Client: The target is an AHH domain-containing protein from Xanthomonas, possibly one domain of it: MPASNVILHSHHVIEQSIFRRNPLLKKLVEHGFIDQDISTNRLYLPVEGSLADELETSPHRGRTRTSYTDGITLTLDEILDGPDGRAALTNDPVALKRVAEQINELQDTLKVALINGDVYATTPDRLTKEEANAQNRKTFSDI

The starting binder is a nanobody, numbered sequentially along its chain: QVQLQESGGGLVQPGGSLRLSCAASGTNIRLSRMGWYRQAPGKERELVASISSIRGTEYAESVEGRFTISRDNVKNTLYLQMNSLKPEDTAMYYCRDIYSDSWGQGTQVTVSS

Folding the sequences together gives this model.
Amino acid sequence: MPASNVILHSHHVIEQSIFRRNPLLKKLVEHGFIDQDISTNRLYLPVEGSLADELETSPHRGRTRTSYTDGITLTLDEILDGPDGRAALTNDPVALKRVAEQINELQDTLKVALINGDVYATTPDRLTKEEANAQNRKTFSDI
Amino acid sequence: QVQLQESGGGLVQPGGSLRLSCAASGTNIRLSRMGWYRQAPGKERELVASISSIRGTEYAESVEGRFTISRDNVKNTLYLQMNSLKPEDTAMYYCRDIYSDSWGQGTQVTVSS
């Protein structure tokens, strides 16, 4: 059997592990505002590094870069510390909706950044891990 | 390619108001961090205000309470409402798409008696 009939793999834009441990995301899932497995949080990315390089997009071929995970985690921490984050944790319905909108904007922004090769879920063949990490930190600083 | 075109600069007396506009094309300002910068003669370009959907608005201390950044995502246009203008606000004002590092050509604001 051919080893790969899969050219693209579905990436969780905000990873499943973050959904499991982040209290703000847990609260939003409980209230039905977000879901890790729906299209809002999914994006197809190339499995093969050479294809990702050709398309100038992020590959998705294994465990995500720590700089990607950390960027999301720090952004969620900033949202939590913002005007609606703590109120959302105490079930304020207006705050829950506003925070969900901020997270949807993060998801949309990351999707565009991933497609454009401005942030990397995994390291493309043309870059070192250090270069991909530096680009990720820059992108998270600029969104 | 991203194109940013500022307008609304001019001459105004101290205490007056101006509203700057920046029409954007080739980028979706909803998905970007957008900013207004200014550069007075002989000084470095400095951030005045920024806005993003993820993080909201940020202001330089020198303009907080007097200036308001806003945007219209349908018109893809960024705004800076400048109230209580001071001579120190005299500068060339630039629109920037921070994400793509794209700049407009600038619009002059002069606050003078």
């Amino acid at each position: 059997m051919p080893a790969s009939n899969v050219i693209l793999h579905s990436h969780h834009v905000i990873e499943q592990s973050i959904f499991r441990r982040n209290p703000l995301l847990k609260k939003l899932v409980e209230h039905g505002f977000i879901d890790q497995d729906i299209s809002t949080n999914r994006l197809y990315l190339p499995v093969e590094g050479s294809l990702a390089d050709e398309l100038e997009t992020s590959p998705h071929r294994g465990r995500t870069r720590t700089s990607y995970t950390d960027g999301i985690t720090l952004t969620l921490d900033e949202i939590l510390d913002g005007p609606d984050g703590r109120a959302a944790l105490t079930n304020d319905p207006v705050a829950l909706k506003r925070v969900a909108e901020q997270i949807n904007e993060l998801q949309d922004t990351l999707k565009v950044a991933l497609i454009n090769g401005d942030v990397y879920a995994t390291t493309p063949d043309r870059l070192t891990k250090e270069e991909a990490n530096a680009q990720n930190r820059k992108t998270f600083s600029d969104i | 390619q991203v194109q940013l075109q500022e307008s609304g600069g001019g001459l105004v007396q101290p205490g007056g108001s101006l509203r700057l506009s920046c029409a954007a094309s080739g980028t979706n300002i909803r998905l970007s961090r957008m900013g207004w910068y200014r550069q007075a003669p002989g000084k470095e370009r400095e951030l005045v205000a920024s806005i993003s959907s993820i993080r909201g608005t940020e202001y330089a201390e020198s303009v907080e309470g007097r200036f308001t950044i806003s945007r219209d995502n349908v018109k893809n246009t960024l705004y800076l409402q400048m109230n209580s203008l001071k001579p120190e606000d005299t500068a060339m004002y630039y629109c920037r798409d921070i994400y793509s590092d794209s700049w407009g050509q600038g619009t002059q604001v002069t606050v003078s008696s």

Where does it sit?

Consultant: Against a largely helical surface. In CDR1, Arg30 forms salt bridges with target Glu105 and Asp108. In CDR2, Ile54 lies against target Leu106 and its neighbours, while Arg55 pairs with Glu78. In CDR3, Ile98 and Tyr99 meet the target's last residues, Asp142 and Ile143. All structures and binding outcomes here are computed, not measured.

Client: What is the expected outcome of Arg30Ser with Tyr99Ser?

Consultant: Probably unchanged binding, so the baseline stays. The salt bridges of Arg30 go, and position 99 trades a hydrogen bond to target Asp118 for one to Asp142. The pose shifts, and new contacts may offset the losses.

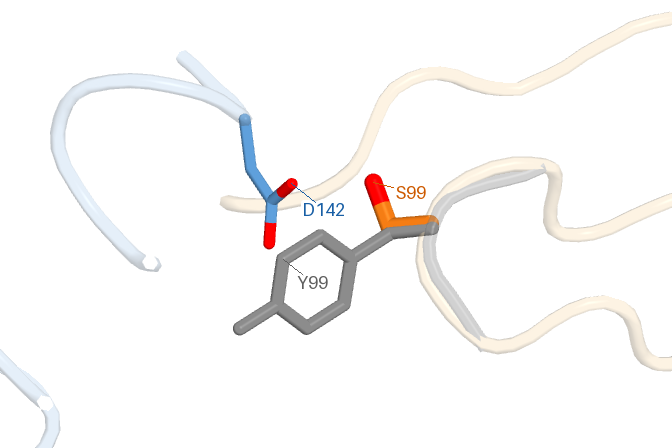
Tyr99Ser near target Asp142, with the old binder laid onto the new pose (old side chain gray, new orange, target blue). Each close-up shows one of several predicted models, with close polar atoms joined by dashes; some don't hold up in repeat predictions, and the text doesn't count them.

Client: Might Ile98Gln bind more poorly?

Consultant: No; it should bind better, and becomes the baseline. Isoleucine only rests against target Asp142, whereas glutamine hydrogen-bonds to it. An amide is plausibly the better partner for a carboxylate.

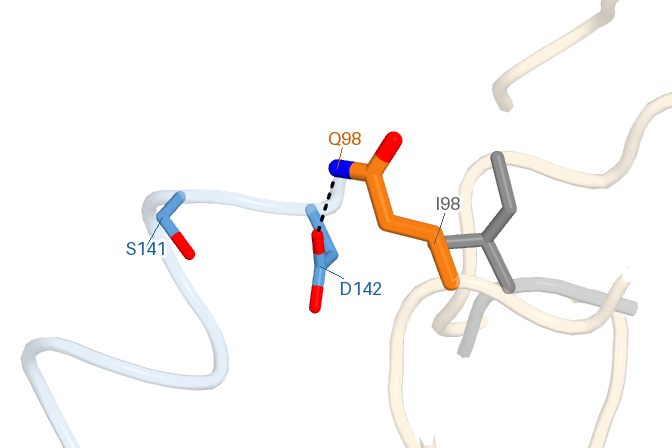
Ile98Gln with target Ser141 and Asp142.

Client: Does Leu31Asn with Tyr99Asp impair binding?

Consultant: Yes, severely in the prediction, which finds no reliable pose. Leu31 was touching target Val112, Ala113 and Asp118, and Tyr99 was hydrogen-bonding to Asp118, Gln135 and Thr139. Aspartate at 99 may be repelled by target Asp118 and Asp142.

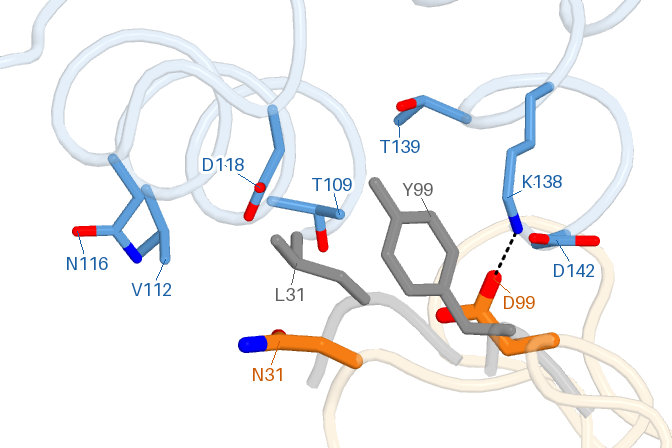
Tyr99Asp and Leu31Asn with target Val112, Asp118 and Asp142.

Client: What is expected of Leu31Asn with Ser32His?

Consultant: Probably similar binding, and the baseline stands. Asn31 exchanges leucine's packing for a hydrogen bond to target Thr109, while His32, like serine, only grazes Asp142. Asparagine's tolerance here points toward Asp99 as the previous variant's problem.

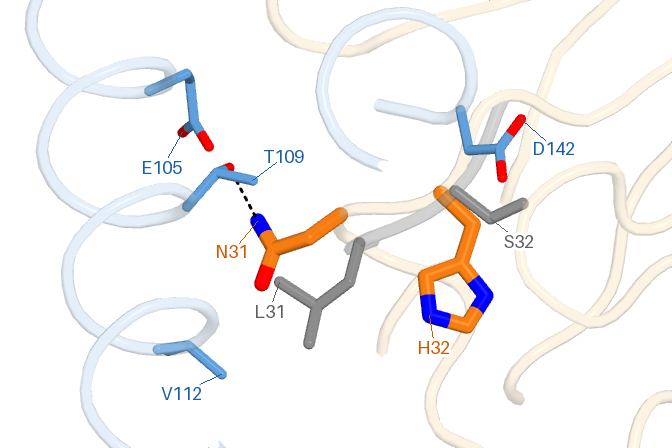
Leu31Asn and Ser32His near target Thr109 and Asp142, with the old binder laid onto the new pose.

Client: Might Ser32Asn with Tyr99Trp bind more poorly?

Consultant: Yes, poorer binding is expected. Asn32 remains at the fringe. Trp99 keeps a bond to target Asp118 but lies toward Thr109 and Ala113, giving up tyrosine's bonds to Gln135, Lys138 and Thr139. A larger ring seems no substitute for that network.

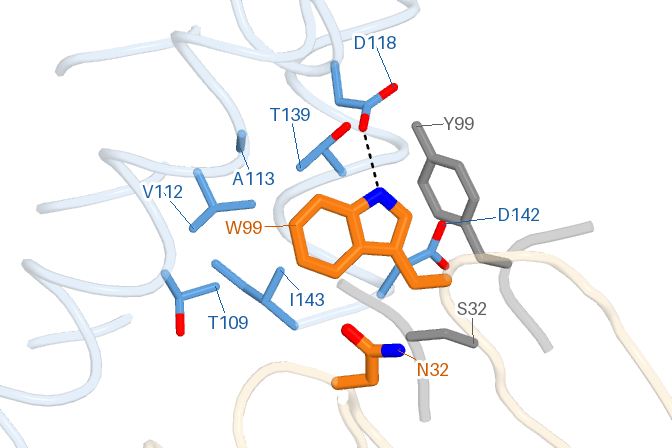
Tyr99Trp and Ser32Asn with target Ala113, Asp118 and Thr139.

Client: Does Leu31Phe with Ile54Leu impair binding?

Consultant: Yes, predicted binding falls sharply, with no dependable pose. Ile54 was fitted against target Glu105, Leu106 and Ile143. Leucine's different branching could spoil that fit, or phenylalanine could crowd target Val112; the pair cannot be separated.

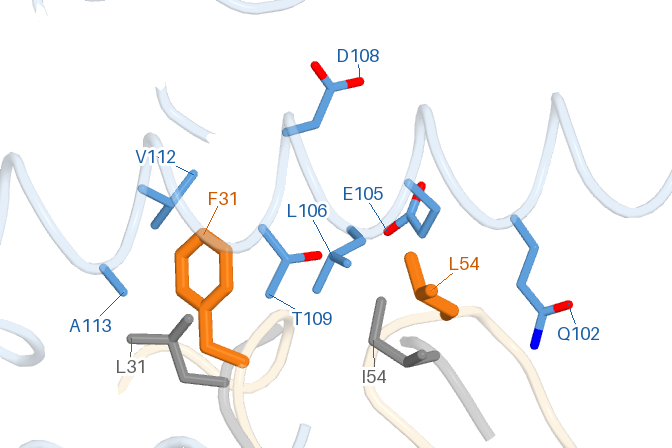
Ile54Leu and Leu31Phe near target Leu106 and Val112, with the variant laid onto the earlier pose.

Client: What is the expected outcome of Arg33Lys with Gln98Ile?

Consultant: Probably much diminished binding, without a convincing pose. Both positions were holding target Asp142, Arg33 through its backbone and Gln98 by a hydrogen bond. The starting design docks with Ile98, however, so that reversal alone hardly explains the size of the drop.

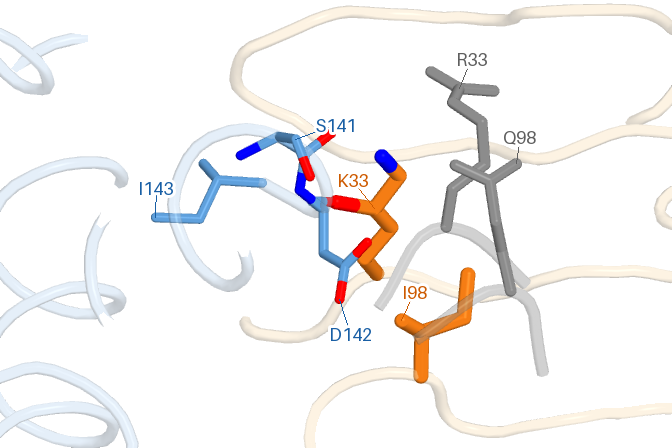
Arg33Lys and Gln98Ile with target Ser141, Asp142 and Ile143.

Client: Might Ser32Tyr with Arg33Lys bind more poorly?

Consultant: No; it should bind better, and both changes enter the baseline. Where serine scarcely reached the target, Tyr32 hydrogen-bonds to Asp118 and contacts Thr139, Asp142 and Ile143. Lys33 preserves the backbone bond to Asp142. The ring filling unused space is a likely explanation, though not tested alone.

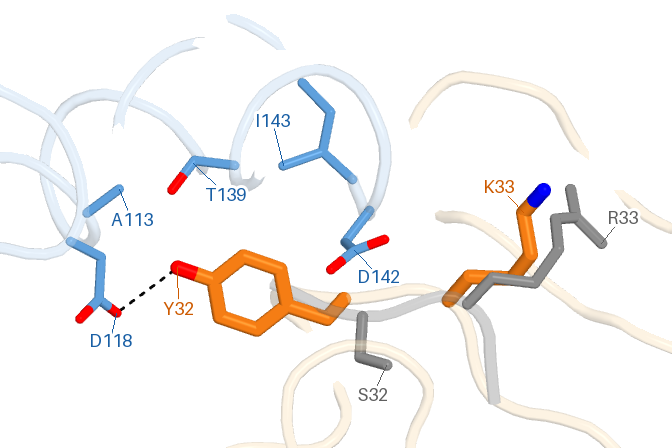
Ser32Tyr and Arg33Lys with target Asp118, Asp142 and Ile143.

Client: Does Ser53Lys impair binding?

Consultant: Yes, binding is predicted to weaken. Serine simply sits against target Glu105. Lysine adds salt bridges to Glu105 and Asp108, but the binder's Arg30 loses its own to Glu105. The two positive side chains may compete for one acidic patch.

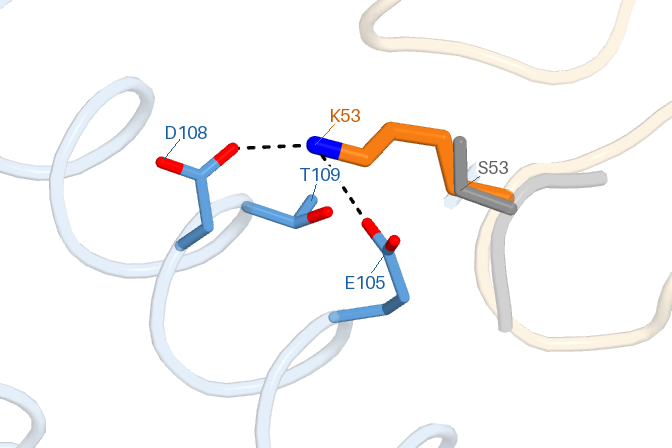
Ser53Lys with target Glu105, Asp108 and Thr109.

Client: What is expected of Tyr99Ile?

Consultant: Probably diminished binding. Isoleucine retains the backbone bond to target Lys138, but has no hydroxyl to bond with Asp118 and Gln135. The binder's Tyr32 also loses some packing. Hydrophobic bulk alone appears insufficient here.

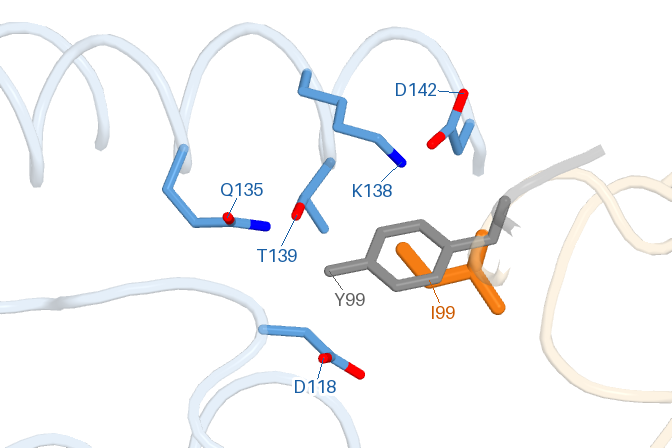
Tyr99Ile with target Asp118, Gln135 and Lys138.

Client: Might Tyr32Ser with Ser52Phe bind more poorly?

Consultant: Yes, far poorer binding is expected, and no pose is trustworthy. The Tyr32 ring goes, as does the Ser52 hydroxyl, which was positioned to bond with the backbone of target Ile143. Earlier designs dock with Ser32, so phenylalanine may well be too bulky at 52.

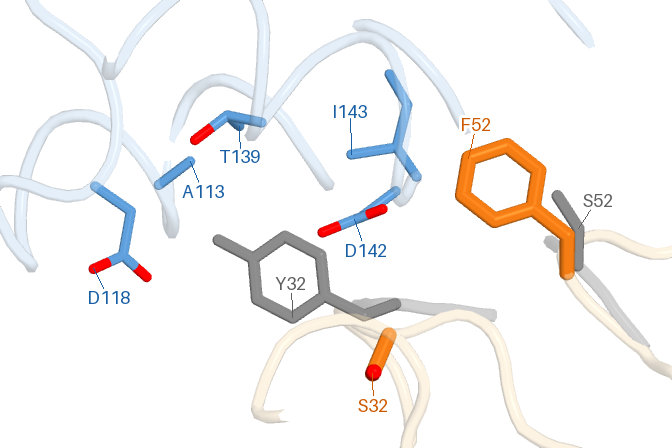
Tyr32Ser and Ser52Phe near target Asp118 and Ile143, with the variant laid onto the earlier pose.

Client: Does Leu31Pro with Arg55Tyr impair binding?

Consultant: No, predicted binding improves greatly, making this the baseline. Tyr55 replaces arginine's salt bridge to target Glu78 with hydrogen bonds and packing against both Thr75 and Glu78. Pro31 keeps leucine's contact with Val112 but not Thr109, and the binder's Arg30 moves from target Glu105 and Asp108 to Asp118. Proline may reshape CDR1 while tyrosine seats CDR2, but neither can be credited separately.

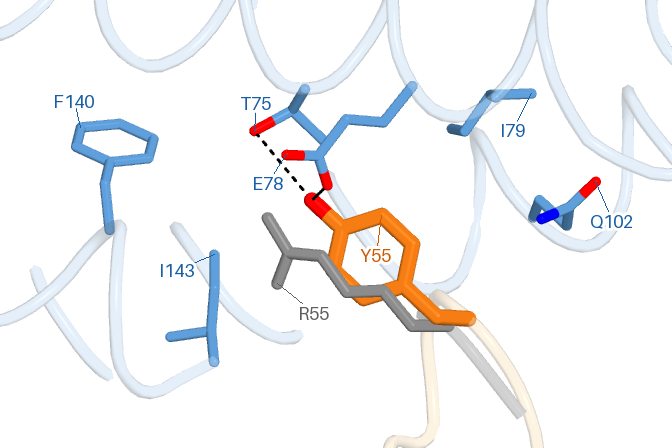
Arg55Tyr with target Thr75, Glu78 and Ile79.

Client: What is the expected outcome of Tyr32Asn with Tyr99Asn?

Consultant: Probably much diminished binding, with no credible pose. Both tyrosines were hydrogen-bonding to target Asp118 and packing around it. Asparagine is polar too, but presumably too short to do either job as well.

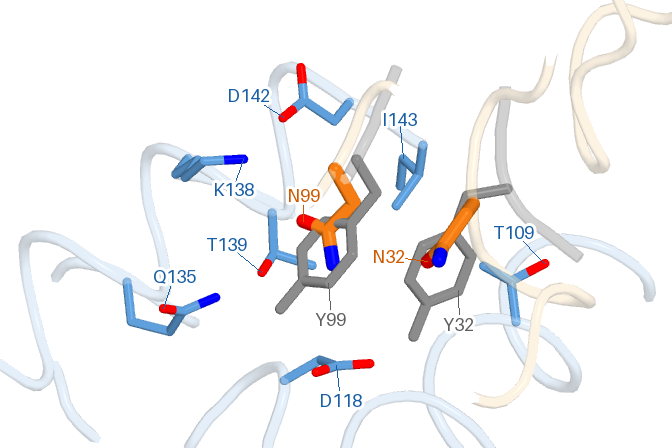
Tyr99Asn and Tyr32Asn with target Asp118, Gln135 and Ile143.

Client: Might Tyr32Asn with Tyr99Gln bind more poorly?

Consultant: Yes, far poorer binding is expected. Gln99 bonds to target Thr139 and keeps the backbone bond to Lys138, but Asn32 only brushes Asp142. Target Asp118 loses both tyrosine hydrogen bonds and its salt bridge with Arg30.

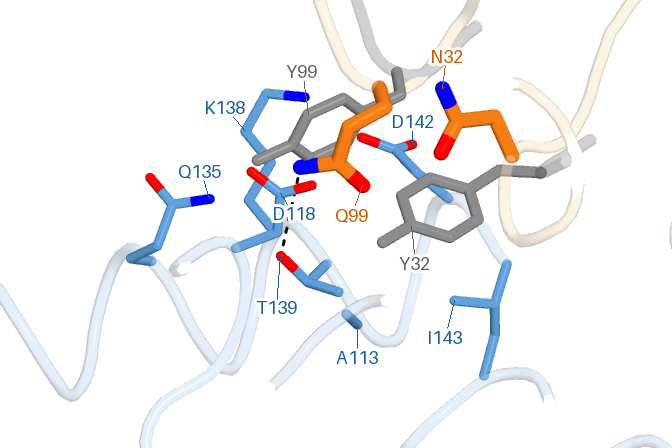
Tyr99Gln and Tyr32Asn with target Asp118, Lys138 and Thr139.

Client: Does Tyr32Ser with Tyr99Leu impair binding?

Consultant: Yes, a large loss is predicted. Leu99 still packs against target Asp118, Thr139 and Asp142, but Ser32 makes almost no contact, and the same three polar links to Asp118 vanish. Packing at 99 apparently cannot make up for them.

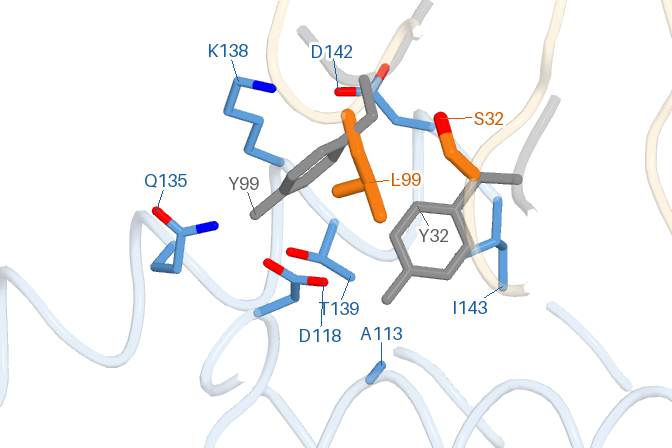
Tyr99Leu and Tyr32Ser with target Asp118, Thr139 and Asp142.

Client: Which design is best overall?

Consultant: The one carrying Leu31Pro, Ser32Tyr, Arg33Lys, Arg55Tyr and Ile98Gln. It has a confidently modelled interface and is predicted to bind far better than the start: QVQLQESGGGLVQPGGSLRLSCAASGTNIRPYKMGWYRQAPGKERELVASISSIYGTEYAESVEGRFTISRDNVKNTLYLQMNSLKPEDTAMYYCRDQYSDSWGQGTQVTVSS

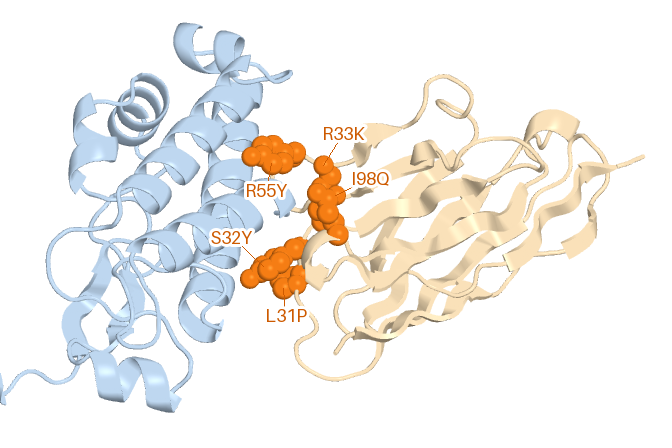
The final complex, target pale blue and binder pale orange, with side chains that differ from the start as orange spheres.

Client: What does this target want from a binder?

Consultant: The predictions favor tyrosines at 32 and 99, each offering a ring for packing and a hydroxyl for target Asp118, with Arg30 supplying a salt bridge. They favor glutamine at 98 for target Asp142, and tyrosine at 55 for Thr75 and Glu78, the latter seen only alongside Pro31. The best model also keeps Ile54 against target Leu106 and Ile143, and small serines at 52 and 53.

They disfavor lysine at 53, isoleucine at 99 and removing both tyrosines near Asp118. On less certain evidence from paired changes, avoid aspartate or tryptophan at 99, phenylalanine at 52, and Phe31 with Leu54. Although the site is acidic, it seems to reward side chains that both pack and hydrogen-bond more than added positive charge.